# Minibinder design against a bacterial bifunctional deaminase-reductase C-terminal domain-containing protein

Target sequence: MRKISLFIAMSLDGYIADSKGSVDWLKGQGNDNENIDVYSEFVKNIDTILMGWNTYHQVVTELSPKEWVYNDFTTYVITHNEQTSSEKIRFVNMDPAYLIKSLKQKSGKDIWICGGANLIQQLVNEDLIDCYYITIVPILLGAGIRLFENAKQEIRLRLIHTRSYNGMTDLIYERLDNAIILS

Starting binder: DDELLTDEEVDEMIDIFSRYGHYGLRYMRKLLSKMPEERIEEIAERFKDKNPPLYRLAKAVLEEAKER

Predicted structure:
Amino acid sequence: MRKISLFIAMSLDGYIADSKGSVDWLKGQGNDNENIDVYSEFVKNIDTILMGWNTYHQVVTELSPKEWVYNDFTTYVITHNEQTSSEKIRFVNMDPAYLIKSLKQKSGKDIWICGGANLIQQLVNEDLIDCYYITIVPILLGAGIRLFENAKQEIRLRLIHTRSYNGMTDLIYERLDNAIILS
Amino acid sequence: DDELLTDEEVDEMIDIFSRYGHYGLRYMRKLLSKMPEERIEEIAERFKDKNPPLYRLAKAVLEEAKER
């Protein structure tokens, strides 16, 4: 019942970042007064974050060294490094697939894959993502960092919901599987 | 990074950042680092209940600016 969720935006041509690291492209099509609180809607069903070591390390050393920004969640950090875990931040040295299997056997809400890109791409390519919540930003970037790259297999998806606002399109897909997951 | 951005454009960009996990934190820092402290504070308060992680990040940026 716990789902592994990817929640991310990309350009129409599949990039999550441009080649310059700019933020100017991260806009809708115009001055639309529609204000949709997409984040709050998404996290209502999330209690757990999964992230890689390089992401964790950047957050605590560069982005927010004095206060952990994700304190509303239990965070699992996948790492070979021995680190002391706390109630909110748990360091684990294991294959992400085994961690996910273990977490899915426990009661709880869904799990958000926060990043980085390597972890996301690994989980996508291993077909370990249950829900793809993708926002399309109305731009063709032409270059940059792709969300979906190095595909090793075709993964069939089922459309659950779409929504559009201010030129952006939210697409919610679930991976197509047997009936047990759908119940 | 553009002082020509309206508050509506900034809020839209930050909503998009909220969809990125740690990339969103990086983007938020880049956007805010070029703004005056009072604008950062106004932005942080608008997101306090909607997106606590980005609120905490904005507060971290604000505190760094005040310590200089």

Binding was never measured; every structure and outcome here is a computed prediction.

Mutant 1. R56->D/E64->K/E67->I changes helix 4. Binder R56 forms salt bridges with target E67 and D72, binder E64 grazes target P65, and binder E67 pairs with target K66. Against the incumbent, here the starting binder, the mutant likely loses on binding by a wide margin. The model cannot place it reliably. Putting an aspartate opposite acidic residues is a plausible cause, though removing the pairing with target K66 may also matter.

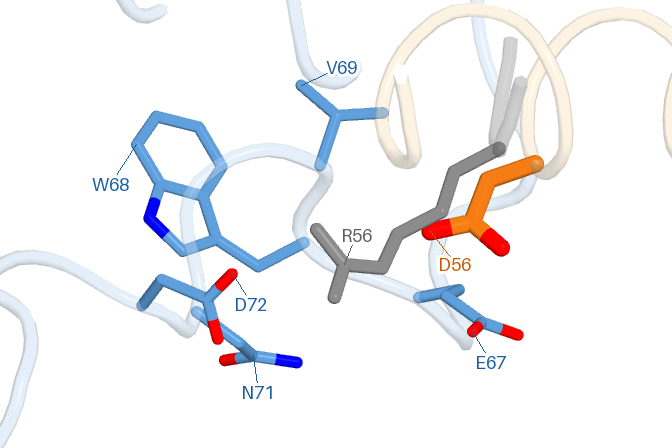
R56->D near target E67, V69 and D72, with the old side chain gray, the new one orange and target residues blue. Dashes in these pictures mark polar contacts in a single prediction; a bond that most other predictions lack is treated as absent in the text.

Mutant 2. L25->F/Y27->F/L57->F alters helices 2 and 4. Binder L25 rests on target L63 and Y70, binder L57 on target L63, and binder Y27 on target V23 and L26 while hydrogen-bonding to the target's I16 backbone. The predicted effect is a probable impairment. Binder F25 and F57 still reach target L63, but F27 has no stable contact. The missing hydroxyl may be responsible, as may crowding by the larger side chains.

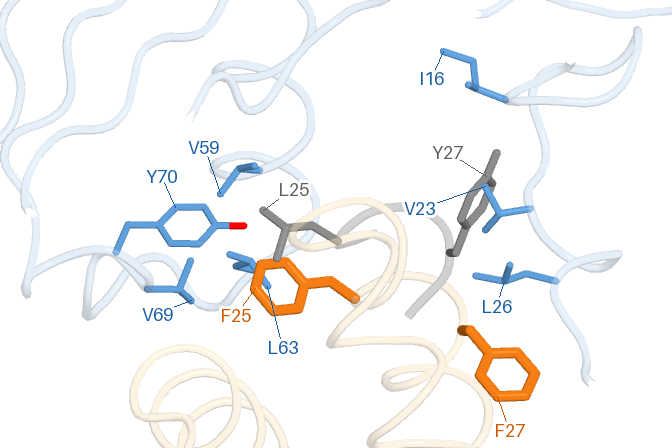
Y27->F and L25->F with target I16, V23, L26, L63 and Y70.

Mutant 3. N51->D changes a loop residue lying against target Y39. With this swap, binding is expected to weaken. The aspartate keeps that contact, while the distant binder Y27 loses its backbone hydrogen bond. The local contacts do not explain the result, although extra negative charge may sit poorly near target D37.

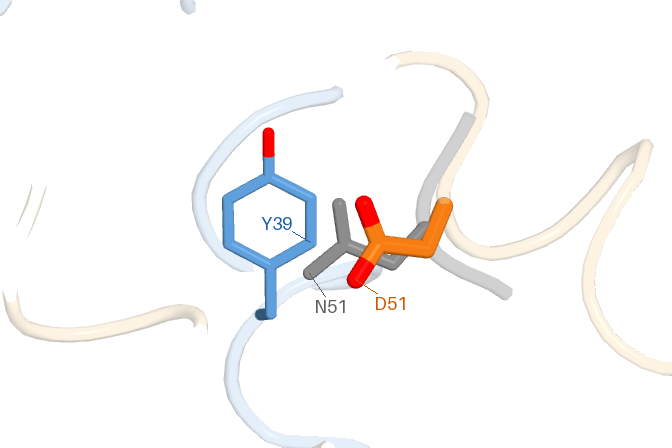
N51->D beside target Y39.

Mutant 4. I16->L/F17->W/P52->R spans helices 1 and 4. Binder I16 touches target L26, K27 and M168, binder F17 touches target V23 and L26, and binder P52 only brushes target D72. Its predicted binding is judged better, and it becomes the incumbent. Binder L16 stays on target L26 and M168, W17 hydrogen-bonds to the target's V23 backbone, and R52 forms a salt bridge with target D72. Either new polar link could outweigh the loss of binder R19's salt bridge to target D170, but no swap is tested alone.

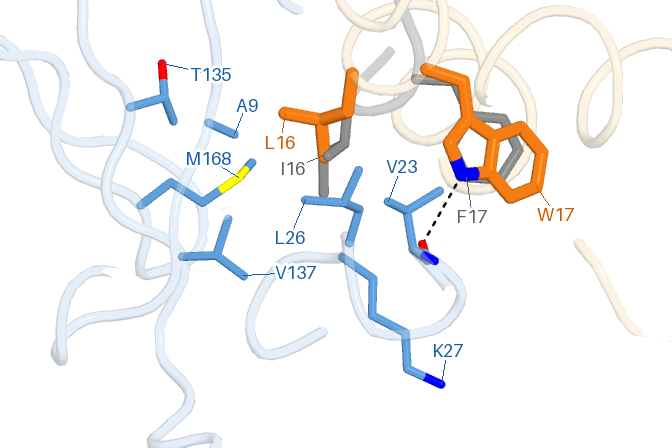
I16->L and F17->W with target V23, L26, K27 and M168.

Mutant 5. Y20->Q replaces a helix 1 ring that lies among target I8, A9, I16, V23 and L26 and hydrogen-bonds to the target's A9 backbone. Against the incumbent, it likely wins on binding, and it is carried forward. Glutamine keeps that bond and most of the packing, and also bonds to the target's I16 backbone. Its amide can both donate and accept, which apparently suits a greasy pocket with exposed backbone.

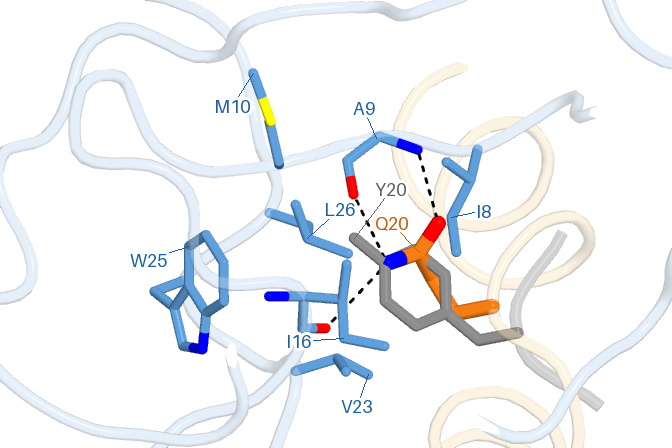
Y20->Q among target I8, A9, I16, V23 and L26.

Mutant 6. E12->D shortens a helix 1 acid that hydrogen-bonds to target N166 and touches target M168. In the model, this is a probable wash, so the incumbent stays. The aspartate trades those partners for target N35 and the like-charged D32. That this costs so little suggests the glutamate's contacts are dispensable.

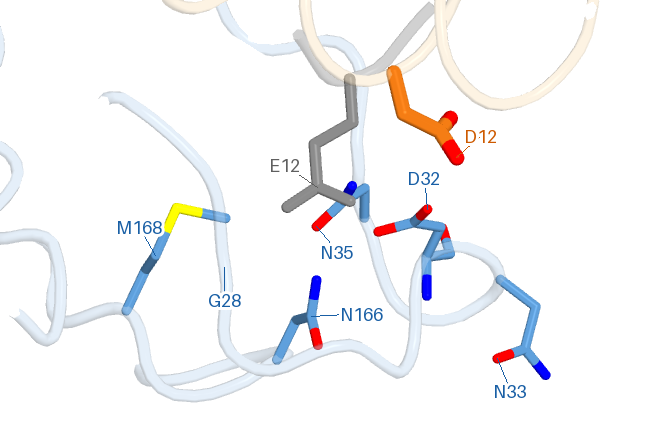
E12->D with target D32, N35, N166 and M168.

Mutant 7. E12->D/D15->S/R19->A trims helix 1. Binder E12 contacts target N166 and M168, binder D15 bonds to the backbone of target V38 and Y39, and binder R19 lies on target F7 and V38 and bonds to target T135. With these swaps, binding is predicted to weaken. Binder D12 just skims target N35, S15 touches target D37, and A19 retains only target F7. Since E12->D is neutral alone, the hydrogen bonds lost at 15 and 19 are the likelier cause.

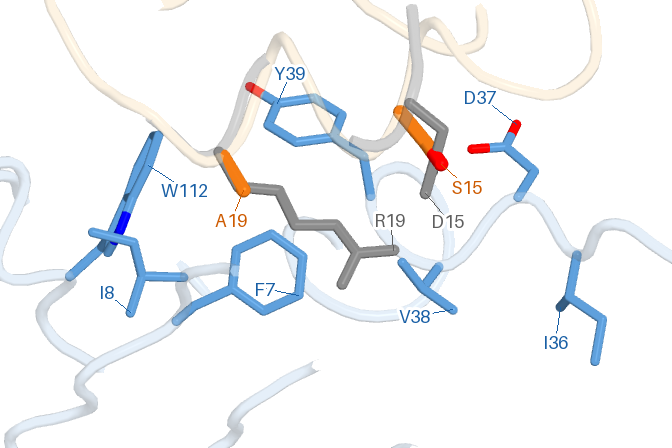
R19->A and D15->S with target F7, D37, V38 and Y39.

Mutant 8. Q20->S shrinks the residue bonded to the backbone of target A9 and I16. Its computed binding comes out worse than the incumbent's. Serine makes only glancing contact with target A9 and L26. Polarity alone seems insufficient: the side chain must also fill the pocket and reach the backbone.

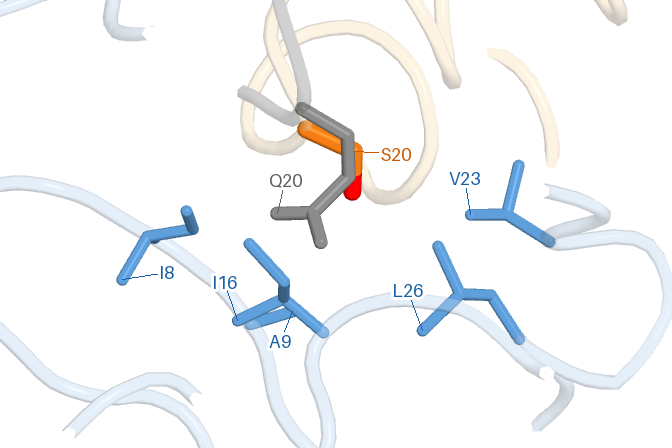
Q20->S with target I8, A9, I16, V23 and L26.

Mutant 9. L57->V changes a helix 4 residue resting on target V69. Against the incumbent, it likely ties on binding and is not kept. Valine touches target L63 instead, so one hydrophobic contact appears to substitute for another.

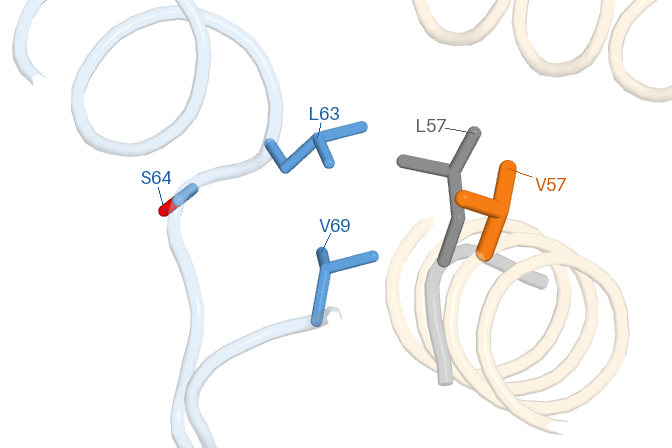
L57->V near target L63 and V69.

Mutant 10. R19->A/L25->N removes the arginine's contacts with target V38 and T135 and replaces a leucine seated on target V59, V69 and Y70. The prediction is a probable impairment. Binder A19 touches target F7 and I8, while N25 touches target L63 and hydrogen-bonds to target Y70. That bond may be poor compensation for hydrophobic packing, but the missing arginine could equally explain the decline.

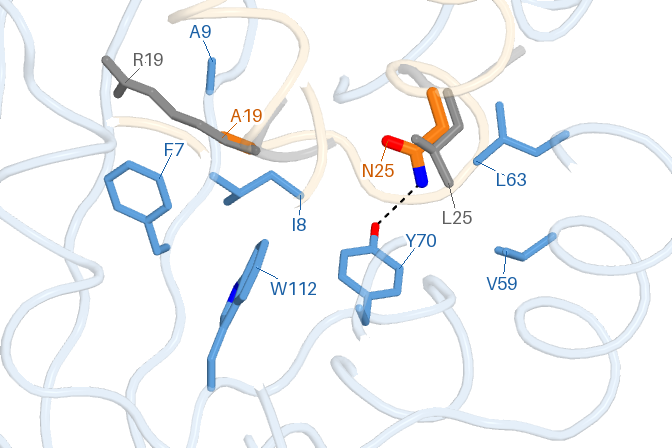
R19->A and L25->N with target F7, I8, V59, L63 and Y70.

Mutant 11. S18->T/L25->Y enlarges binder S18, which lies against target Y39, and binder L25, on target V59, V69 and Y70. With both swaps, binding is expected to weaken sharply. Binder T18 keeps its partner, Y25 moves onto target L63 and V69, and binder P53 and L57 lose target F73 and V69, respectively. The bulky ring may disturb this patch, though threonine's branching could also strain helix 1.

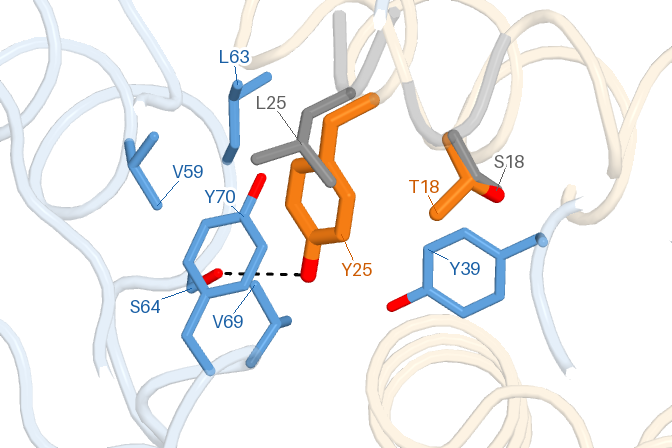
L25->Y and S18->T with target Y39, V59, L63, V69 and Y70.

Mutant 12. H22->F replaces a helix 2 residue hydrogen-bonded to target T55 and Q58. Its predicted binding is judged equivalent, and the incumbent stands. Phenylalanine lies along target Q58, V59, E62 and L63, while binder R26 loses its polar links to target Q58 and E62. Added packing seems to balance the lost bonds.

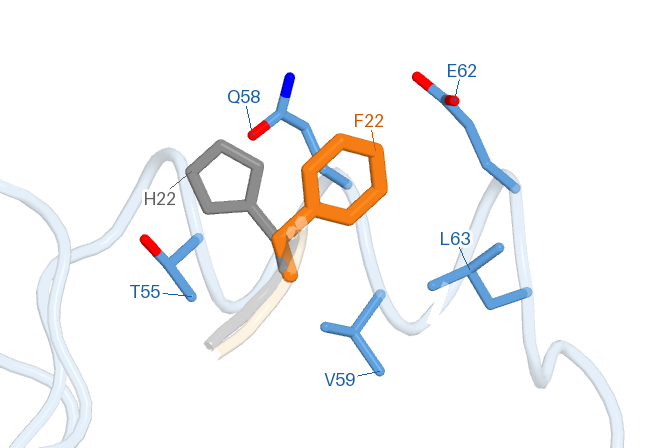
H22->F with target T55, Q58, V59, E62 and L63.

Mutant 13. L16->Q/Y23->F/R52->Y changes binder L16 on target L26, K27 and M168, binder Y23 on target A17, G21 and I145, and binder R52, paired with target D72. Against the incumbent, it likely loses on binding. Binder F23 keeps its packing, Q16 drops target K27, and Y52 turns toward target D37 and Y39. The broken salt bridge and a polar amide on a hydrophobic surface are the likelier culprits.

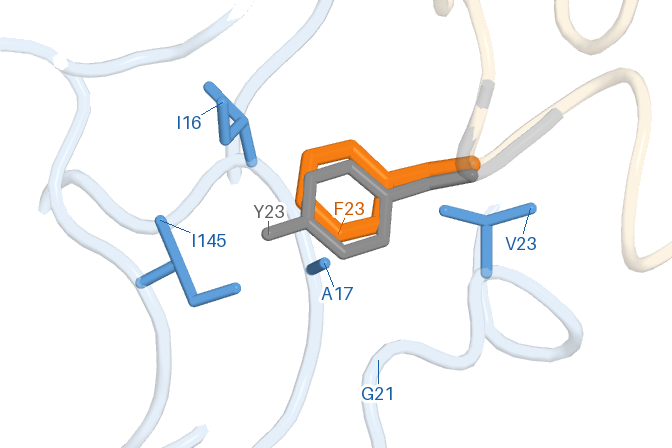
Y23->F with target I16, A17, G21 and I145.

Mutant 14. E8->R/E63->K reverses charges in helices 1 and 4, where neither glutamate has a lasting target contact. The model indicates a probable improvement, making this the incumbent. Binder R8 lies against target N33 and E34 and bonds to the target's N33 backbone, while K63 stays unengaged. Arginine plausibly suits this acidic loop, but the more positive overall charge from both swaps may contribute.

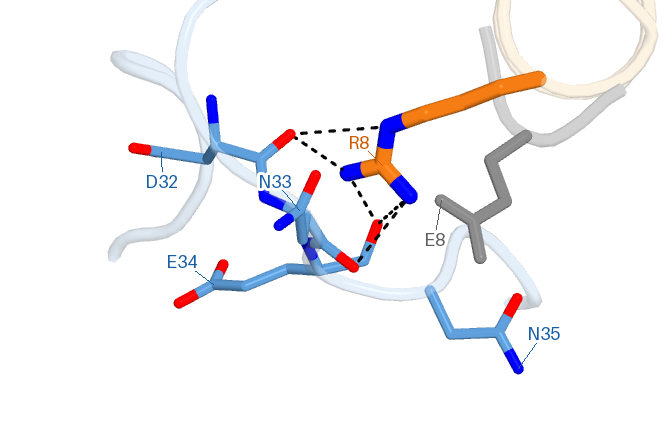
E8->R beside target D32, N33, E34 and N35.

Mutant 15. R19->Q/P53->V alters the arginine on target F7, V38 and T135 and a helix 4 proline nestled against target V69, Y70 and F73. With these swaps, binding is predicted to weaken. Binder Q19 touches target F7 and I8 without bonding to T135, V53 loses target F73, and binder D15 loses its bonds to the target backbone. Arginine may help position helix 1, though the proline swap could share the blame.

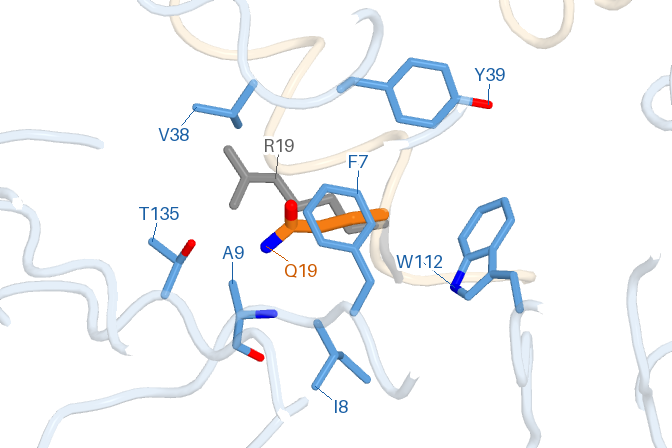
R19->Q with target F7, I8, V38 and T135.

Mutant 16. R19->I/R26->Q/Y27->D changes binder R19, bonded to target T135, binder R26, linked to target Q58 and E62, and binder Y27, which bonds to target S22 and covers target V23 and D24. Its computed binding is judged far worse. The pose shifts, bringing binder I19 onto target A9, L26, T135 and M168, while Q26 keeps only target L63 and D27 only target V23. Losing polar anchors on both helices while making the binder more negative probably explains the drop.

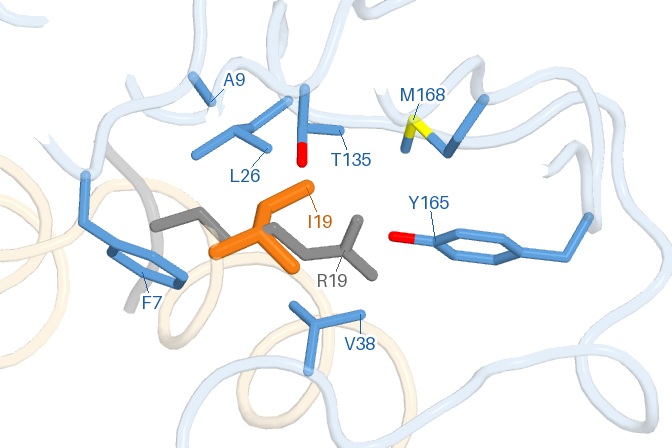
R19->I with target A9, L26, T135 and M168, the old binder laid onto the new pose.

The best design is mutant 14, carrying E8->R/I16->L/F17->W/Y20->Q/P52->R/E63->K. It is predicted to bind far better than the start, with a confidently modelled interface.

Final binder: DDELLTDREVDEMIDLWSRQGHYGLRYMRKLLSKMPEERIEEIAERFKDKNRPLYRLAKAVLKEAKER

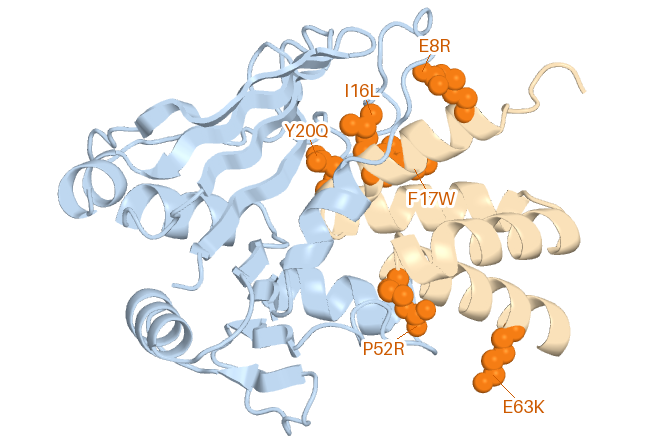
The final complex, with the target pale blue, the binder pale orange and side chains that differ from the start as orange spheres.

The predictions favor a helix 1 that combines packing with hydrogen bonds to the target backbone. The clearest case is binder Q20, which outperforms both tyrosine and serine in the pocket at target A9 and I16. Binder D15, L16, W17 and R19 support it, although the evidence for each comes from combined swaps. Every mutant replacing R19 fares worse.

Elsewhere, the predictions favor leucine at binder 25 and proline at 53 on the hydrophobic patch around target V69, and tyrosine at 27 against target S22 to D24. Arginines at binder 8, 26, 52 and 56 face acidic target surfaces. These preferences also rest on combined swaps. Binder positions 12, 22 and 57 tolerate aspartate, phenylalanine and valine, respectively. The model discourages new acids at binder 27, 51 and 56, aromatic or polar replacements at 25, and short side chains at 19 and 20.